A protein surface rich in lysine and arginine poses an awkward chemical problem. Its long, flexible side chains are comfortable in water, and a binder has to compensate for any water it displaces while also fitting the nonpolar groups among the charges. The site considered here, on a DUF3718 domain-containing protein from Colwelliaceae, was such a surface, and the binder was an antibody Fv. All structures and binding effects described here were computed rather than measured.

Target sequence: MKVTYYIVFFVFTYTLLPTPSYAFNISKNICEYIAADDKKRLRKLLKQNRLKLRKLFTHISCNADNMLIFAAKRKTNKVGELLVKKLPKEVLKEHLAETESLSPEIATLIKERIK

Starting design: VH: DVQLQESGPSLVKPSQTLSLTCSVTGDTIGVYGWSWIRKFPGNRLEYMGYVSKDGETYYNPSLKSRISITRDTSKNQYYLDLNSVTTEDTATYYCANDDSDYWGQGTLVTVSA VL: DIVLTQSPATLSVTPGNSVSLSCRASQSVLKLLHWYQQKSHESPRLLIKFASTLESGIPSRFSGSGSGTDFTLSINSVETEDFGMYFCQQSLSDPDTFGGGTKLEIK

Predicted complex (target, then binder):
Amino acid sequence: MKVTYYIVFFVFTYTLLPTPSYAFNISKNICEYIAADDKKRLRKLLKQNRLKLRKLFTHISCNADNMLIFAAKRKTNKVGELLVKKLPKEVLKEHLAETESLSPEIATLIKERIK
Amino acid sequence: DVQLQESGPSLVKPSQTLSLTCSVTGDTIGVYGWSWIRKFPGNRLEYMGYVSKDGETYYNPSLKSRISITRDTSKNQYYLDLNSVTTEDTATYYCANDDSDYWGQGTLVTVSA
Amino acid sequence: DIVLTQSPATLSVTPGNSVSLSCRASQSVLKLLHWYQQKSHESPRLLIKFASTLESGIPSRFSGSGSGTDFTLSINSVETEDFGMYFCQQSLSDPDTFGGGTKLEIK
């Protein structure tokens, strides 16, 4: 009784399986980075995607707040510093009074920038 | 009603500076941010840059070393300077507010030897 | 730079019929996508801002929809004054970019 075994060398051709496309959710990521006071990741997101904060600011809401007020409420001062550097002066002036009631630290940065 | 009108030369030689004026009537320029947009032959539109109502500027990176946008609030005018032009800068130039709901009529600028 | 691809390049329509124009972005622009009309020898005219908000003074037969990467401008019952070029523009990322346009012409 002759049994012939064919050893087939199974070449795993992992040709590119479709990588799951995550819908990159810019607003979710921005809000998460602000909440975590993650200045480094937020700066990277803004720079790599060349985001126009003046246009984006009015369309991003974090827990019903704009980015600046959200940072002020959470007292996330590293992110707050970044936002004060990157937002237009007109946006900072508009929100100074409310920011001051929530975070004197971030309000001081605003005052210094718009001086 | 707000109206914008571009003015400046229609012909510029290569290597010169293209200088345009946008005159605004019907409101003060301190109310808006202001942009320059151009349309090339073949219907390609390019956003050139912006000046805010507080005087801050933002330029298209492809133009950043050549472009200057300035304003004179006393004359209710803002300006485009584009340095070192080539024939590839031939286009119709538009001024507009930043929200792009007010546009000038456009001015054709030809760059030719 | 974010590439906006408009289709079709040319759209022939009989007045009274409805049409849809497509704009596809190379990456998400959220809702920061705007539609313009430009007739011969005229400046661009803003029709729709932020994907779906009708600009003041624009007829209600114009509407916009979409978010992310896929956007549509719809014109119900096209009128003779609607013929011309239509452009989309994104304002999320520097530099702002425009689509190549769709020419709407009489059939």

Antibody residues are marked VH or VL and numbered sequentially along each chain, not by an antibody scheme. Unmarked residues belong to the target. A script chose the mutations, and each step began from the best design so far.

The first step was VL L30Y, at a CDR-L1 leucine that only grazed L56 and I60. With this mutation, binding was predicted to be poorer, and the starting design was retained. The tyrosine lay against F24 and I26 and hydrogen-bonded to the I26 backbone, but VH E56 lost touch with K89, as did VL S93 with the R50 backbone. Accommodating the ring may have cost more elsewhere than it gained locally.

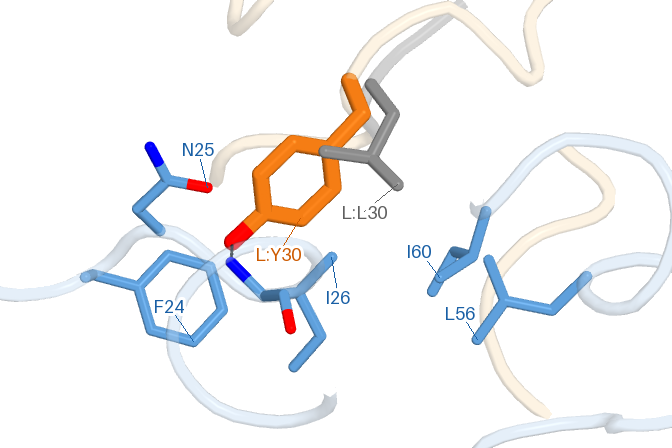
VL L30Y near F24, I26, L56 and I60, with the old side chain gray, the new one orange and target residues blue. Dashes in these pictures mark polar contacts in a single prediction; some don't hold up in repeat predictions, and the text doesn't count them.

Next came VH S100L + VL D94E. The CDR-H3 serine had no stable contact, while the CDR-L3 aspartate rested on K52 and shared a backbone hydrogen bond with R50. The predicted binding outlook was positive, and both mutations were carried forward. Neither position changed partners, but VH Y32 reached P88, VH Y50 hydrogen-bonded to R54, and VH K53 formed a salt bridge with E90. VH D54 lost both its hydrogen bond and its like-charge encounter with E90. Better charge pairing may explain the gain, which could not be assigned to either mutation alone.

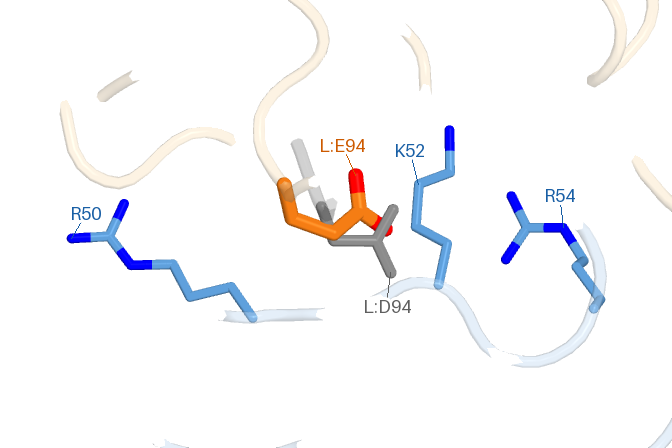
VL D94E with target residues R50, K52 and R54.

VL L32Q replaced a CDR-L1 leucine that sat against K55 and H59. Compared with the best design so far, it was computed to bind worse and was dropped. The glutamine still touched H59 and hydrogen-bonded to the K55 backbone, while R54 exchanged VH Y50 for VH D99. A polar amide was probably a poor substitute for nonpolar contact along the lysine's carbon chain.

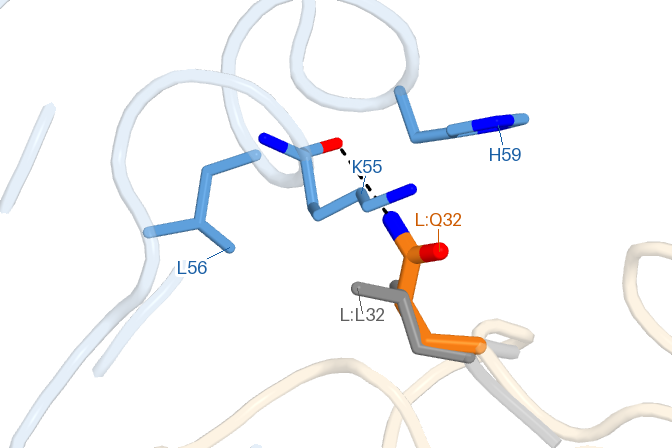
VL L32Q beside K55, L56 and H59.

VL S91H altered a CDR-L3 serine that only brushed K52 and K55. With histidine there, binding was expected to be far poorer, and the serine stayed. The variant could not be placed reliably on the target, so its contacts were unknown. A ring may simply have been too bulky so near the lysines.

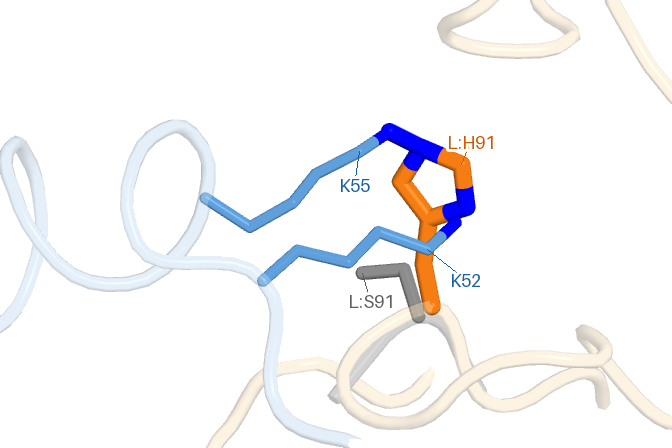
VL S91H with target residues K52 and K55.

VL L92Y changed a CDR-L3 leucine that nestled against L51 and L56 and made a backbone hydrogen bond with K52. The modelled outlook was negative, and the mutation was discarded. Tyrosine preserved those contacts, but VH Y50 left R54 and VH D98 lost its backbone hydrogen bond to K55. The larger side chain perhaps fitted this hydrophobic patch only by disturbing the neighbouring interface.

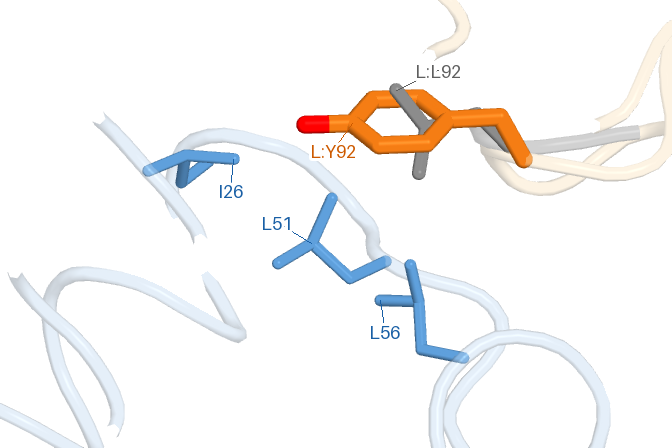
VL L92Y among I26, L51 and L56.

VL L32A returned to the leucine lying against K55 and H59. Relative to the best design so far, predicted binding was far worse, so leucine remained. Alanine reached only H59, and the salt bridge from VH K53 to E90 disappeared. Taken with the glutamine result, this suggested that the position needed enough nonpolar bulk to cover K55.

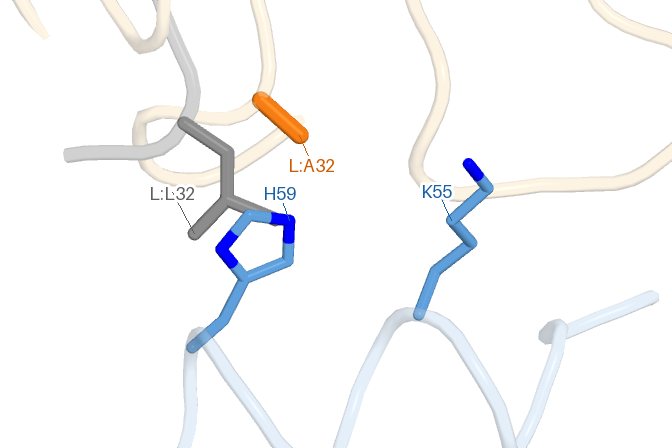
VL L32A beside K55 and H59.

In VL S93N + VL P95V, the original serine hydrogen-bonded to the N49 backbone and the proline lightly touched R50. With both replaced, binding was predicted to be far poorer, and neither mutation was kept. The asparagine leaned on R50 without the N49 bond, and the valine remained marginal. The antibody shifted, separating VH Y50 from R54 and breaking the VH K53 bridge to E90. Losing proline may have loosened CDR-L3, although its effect was not isolated.

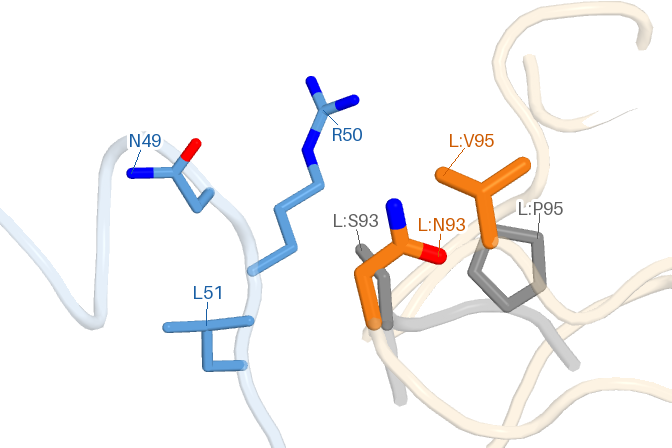
VL S93N + VL P95V alongside N49, R50 and L51.

VH D98E + VL S28L involved a CDR-H3 aspartate that formed salt bridges with R54 and K55, and a CDR-L1 serine without a regular partner. The computed outlook was negative, and the pair was set aside. In a shifted pose, the leucine found F24, while the glutamate held R54 but lost K55 and approached the negative charge of E90. An extra methylene plausibly put the same charge in a less useful place.

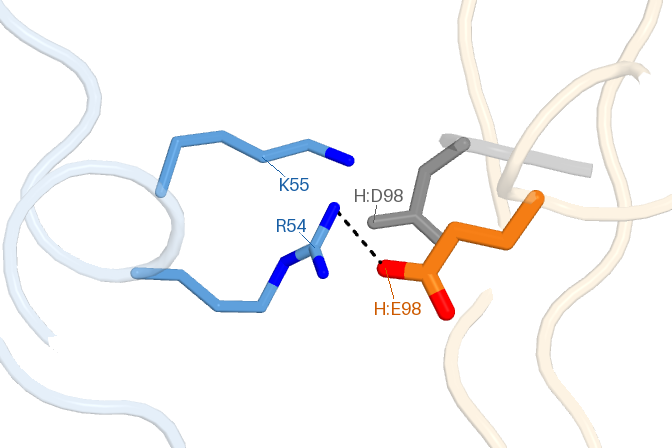
VH D98E with target residues R54 and K55.

VH D99I + VL S28A changed the adjacent aspartate, which paired with K55, and the same unengaged serine. Against the best design so far, modelled binding was far worse, and both mutations were dropped. No dependable binding geometry emerged. Removing a counter-charge for K55 was the likelier cause, though the paired change left that unproven.

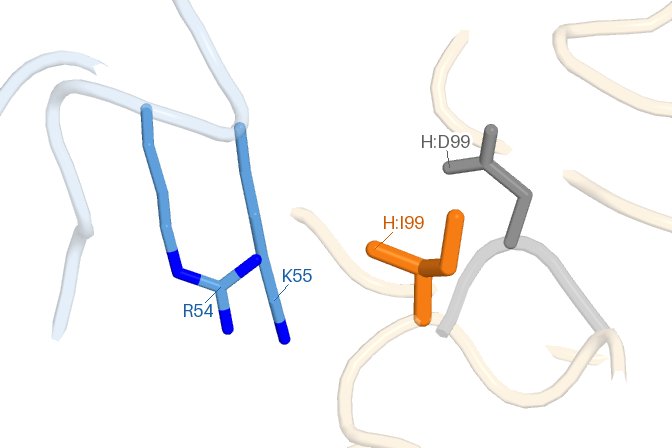
VH D99I with target residues R54 and K55.

VL S28Y then changed that serine alone, still without a lasting contact. With tyrosine in place, binding was expected to be comparable, and the best design so far stood. The ring settled on A23, while VH Y50 lost its hydrogen bond to R54. A gain at the edge may have been offset by that loss.

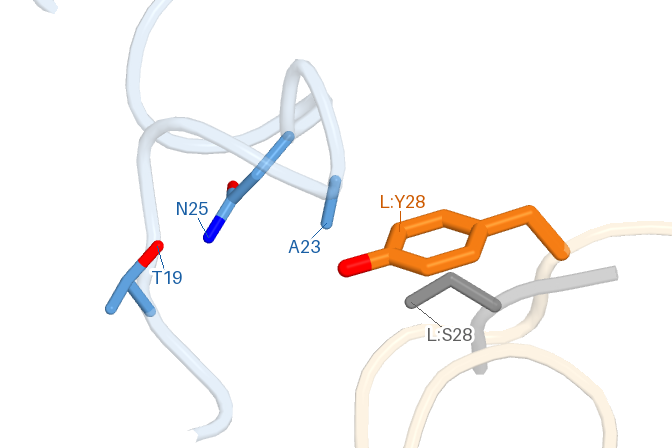
VL S28Y near T19, A23 and N25.

VL L32F + VL F50T replaced the leucine on K55 and H59 together with a CDR-L2 phenylalanine that also touched H59. The predicted outlook was negative, so neither was adopted. The new phenylalanine contacted K55, L56 and H59, but the threonine made no persistent contact. Uncovering part of H59 may have outweighed the added packing, and VL L32F by itself remained untested.

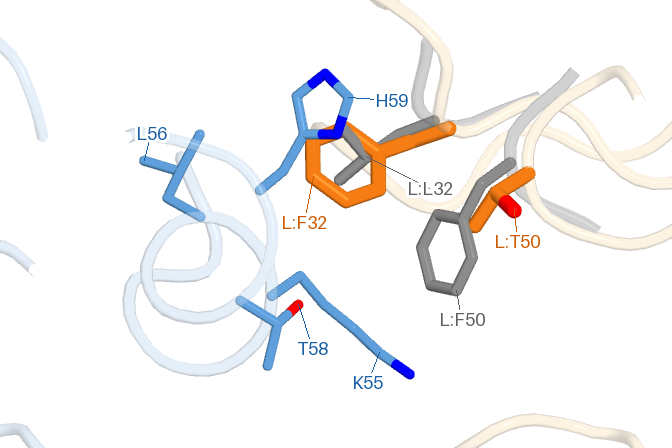
VL L32F + VL F50T around K55, L56, T58 and H59.

VH D54N + VL D96H exchanged a CDR-H2 aspartate resting on K89 and a CDR-L3 aspartate paired with K52. Set beside the best design so far, the variant was computed to bind far worse and was abandoned. Its position on the target was too uncertain to assign contacts. Withdrawing negative charge next to these lysines was a reasonable explanation, but either mutation could have dominated.

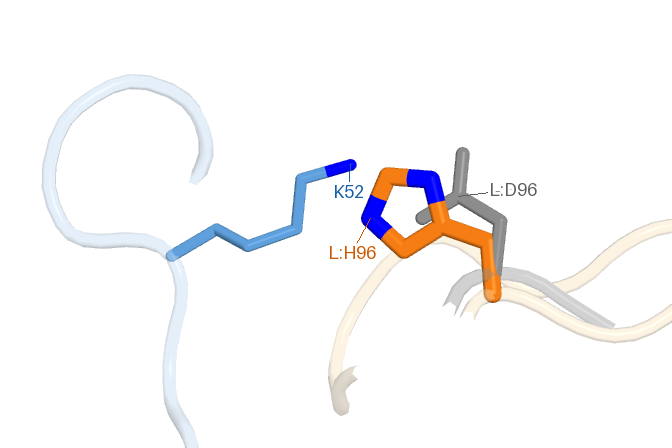
VL D96H near K52, with the variant laid onto the earlier design's pose.

VL S91Y + VL P95A revisited the serine that skimmed K52 and K55 and the proline at the fringe of R50. With these mutations, binding was predicted to be far poorer, and both were rejected. The tyrosine pressed on K55 and the pose moved. New salt bridges joined VH D98 to K52 and VH D99 to R54, but VH Y50 lost R54 and VH D54 lost K89. Crowding, a loosened loop or both would fit the earlier results at these positions.

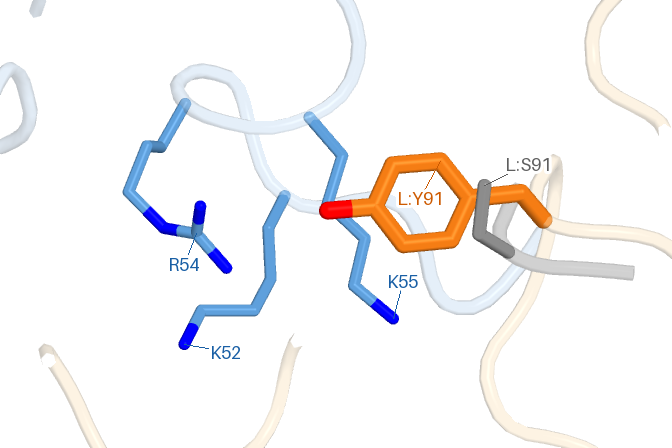
VL S91Y among K52, R54 and K55.

VL L92I substituted an isomer for the leucine that contacted L51 and L56 and bonded to the K52 backbone. The modelled outlook was positive, and this became the best design so far. Isoleucine kept exactly the same partners, so the contacts did not explain the gain. Branching nearer the backbone might have improved the fit without the bulk of tyrosine.

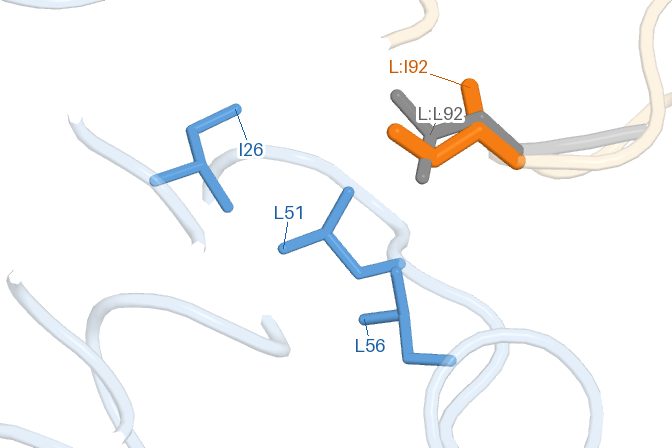
VL L92I among I26, L51 and L56.

VH S52L + VH D54E both fell in CDR-H2. The serine had no consistent contact, while the aspartate by now touched K89, hydrogen-bonded to its backbone and formed a salt bridge with R113. Compared with the best design so far, predicted binding was better, and both mutations were kept. Leucine lay against R54, glutamate retained the aspartate's interactions and added P88, and VL S91 gained a backbone hydrogen bond to K52. The pair probably helped by extending the packing while preserving charge.

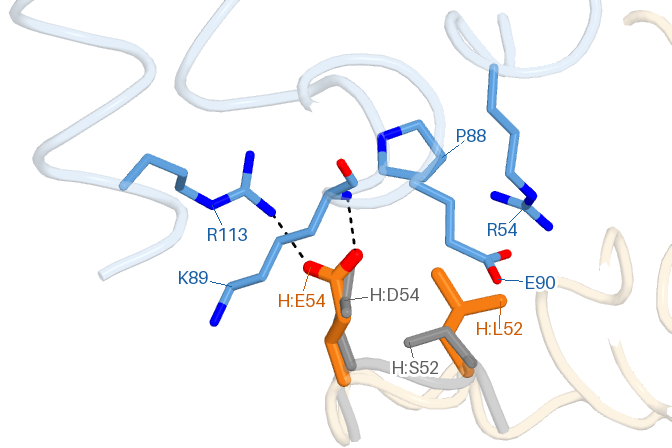
VH S52L + VH D54E with R54, P88, K89, E90 and R113.

VH D98S + VL I92V shortened the aspartate bridging R54 and K55 and the isoleucine on L51 and L56. With both made, binding was expected to be far poorer, and the previous residues stayed. No trustworthy model of the complex resulted. Lost charge pairing, thinner hydrophobic contact or both could have been responsible.

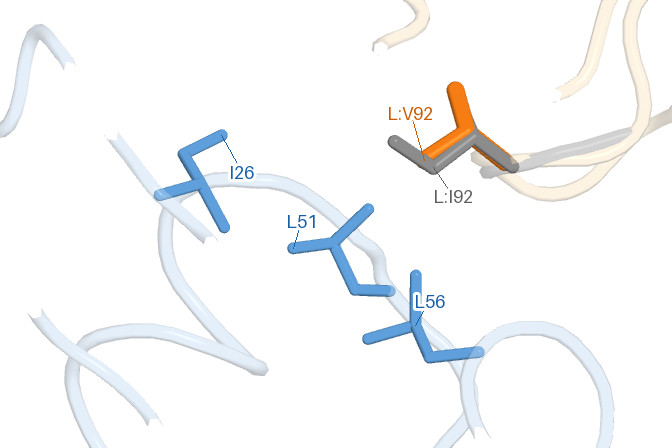
VL I92V with target residues I26, L51 and L56.

VH Y50R replaced the CDR-H2 tyrosine lying against R54. The computed outlook was neutral, and the tyrosine was retained. The arginine brought its positive charge close to R54, and VH E54 lost contact with P88. These contacts did not explain why the change was tolerated.

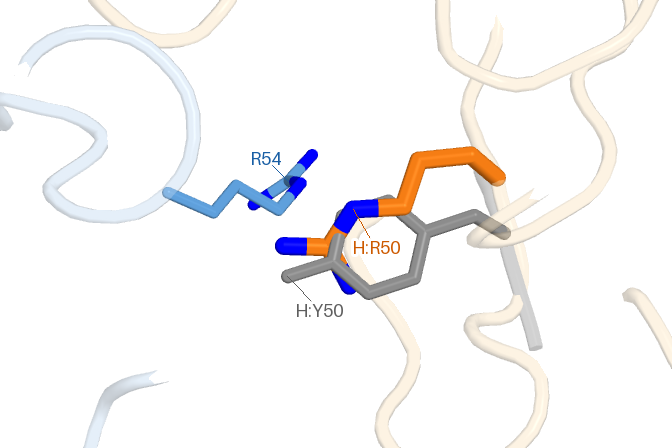
VH Y50R beside R54.

The best design overall carried VH S52L + VH D54E + VH S100L + VL L92I + VL D94E. It was predicted to bind far better than the starting antibody, and its interface was modelled with confidence.

Final design: VH: DVQLQESGPSLVKPSQTLSLTCSVTGDTIGVYGWSWIRKFPGNRLEYMGYVLKEGETYYNPSLKSRISITRDTSKNQYYLDLNSVTTEDTATYYCANDDLDYWGQGTLVTVSA VL: DIVLTQSPATLSVTPGNSVSLSCRASQSVLKLLHWYQQKSHESPRLLIKFASTLESGIPSRFSGSGSGTDFTLSINSVETEDFGMYFCQQSISEPDTFGGGTKLEIK

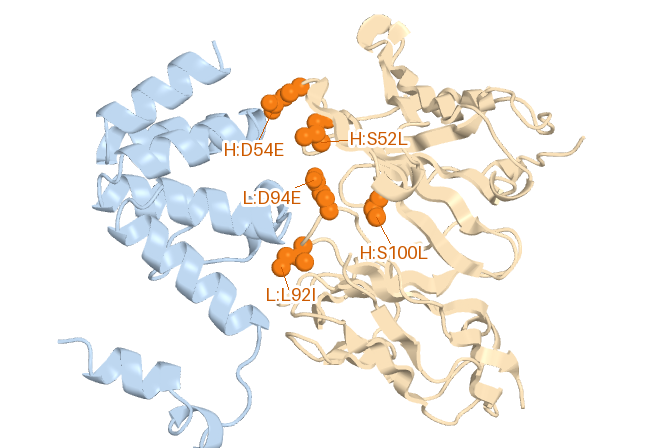
The whole final complex, with the target pale blue, the binder pale orange and side chains that differ from the start as orange spheres.

The predictions favoured a binder that met the target's basic residues with well-placed acids: VH D98 and VH D99 at the R54 and K55 pair, VL D96 at K52, and VH E54 at R113. Every step that removed one of these charges fared far worse, although each involved a second mutation. The preferred length appeared to vary by position, with aspartate retained at VH 98 and glutamate accompanying gains at VH 54 and VL 94. VH K53 supplied the opposite charge for E90.

Among the charges, the predictions favoured medium-sized aliphatic side chains: isoleucine at VL 92 against L51 and L56, leucine at VL 32 against K55 and H59, and, as part of a pair, leucine at VH 52 against R54. They also favoured keeping CDR-L3 hydrogen-bonded along the backbone of R50 and K52, with a small residue at VL 91 and probably proline at VL 95. The changes to avoid were tyrosine at VL 30 or VL 92, a ring at VL 91, a small or polar residue at VL 32, and loss of the acids facing the target's lysines and arginines.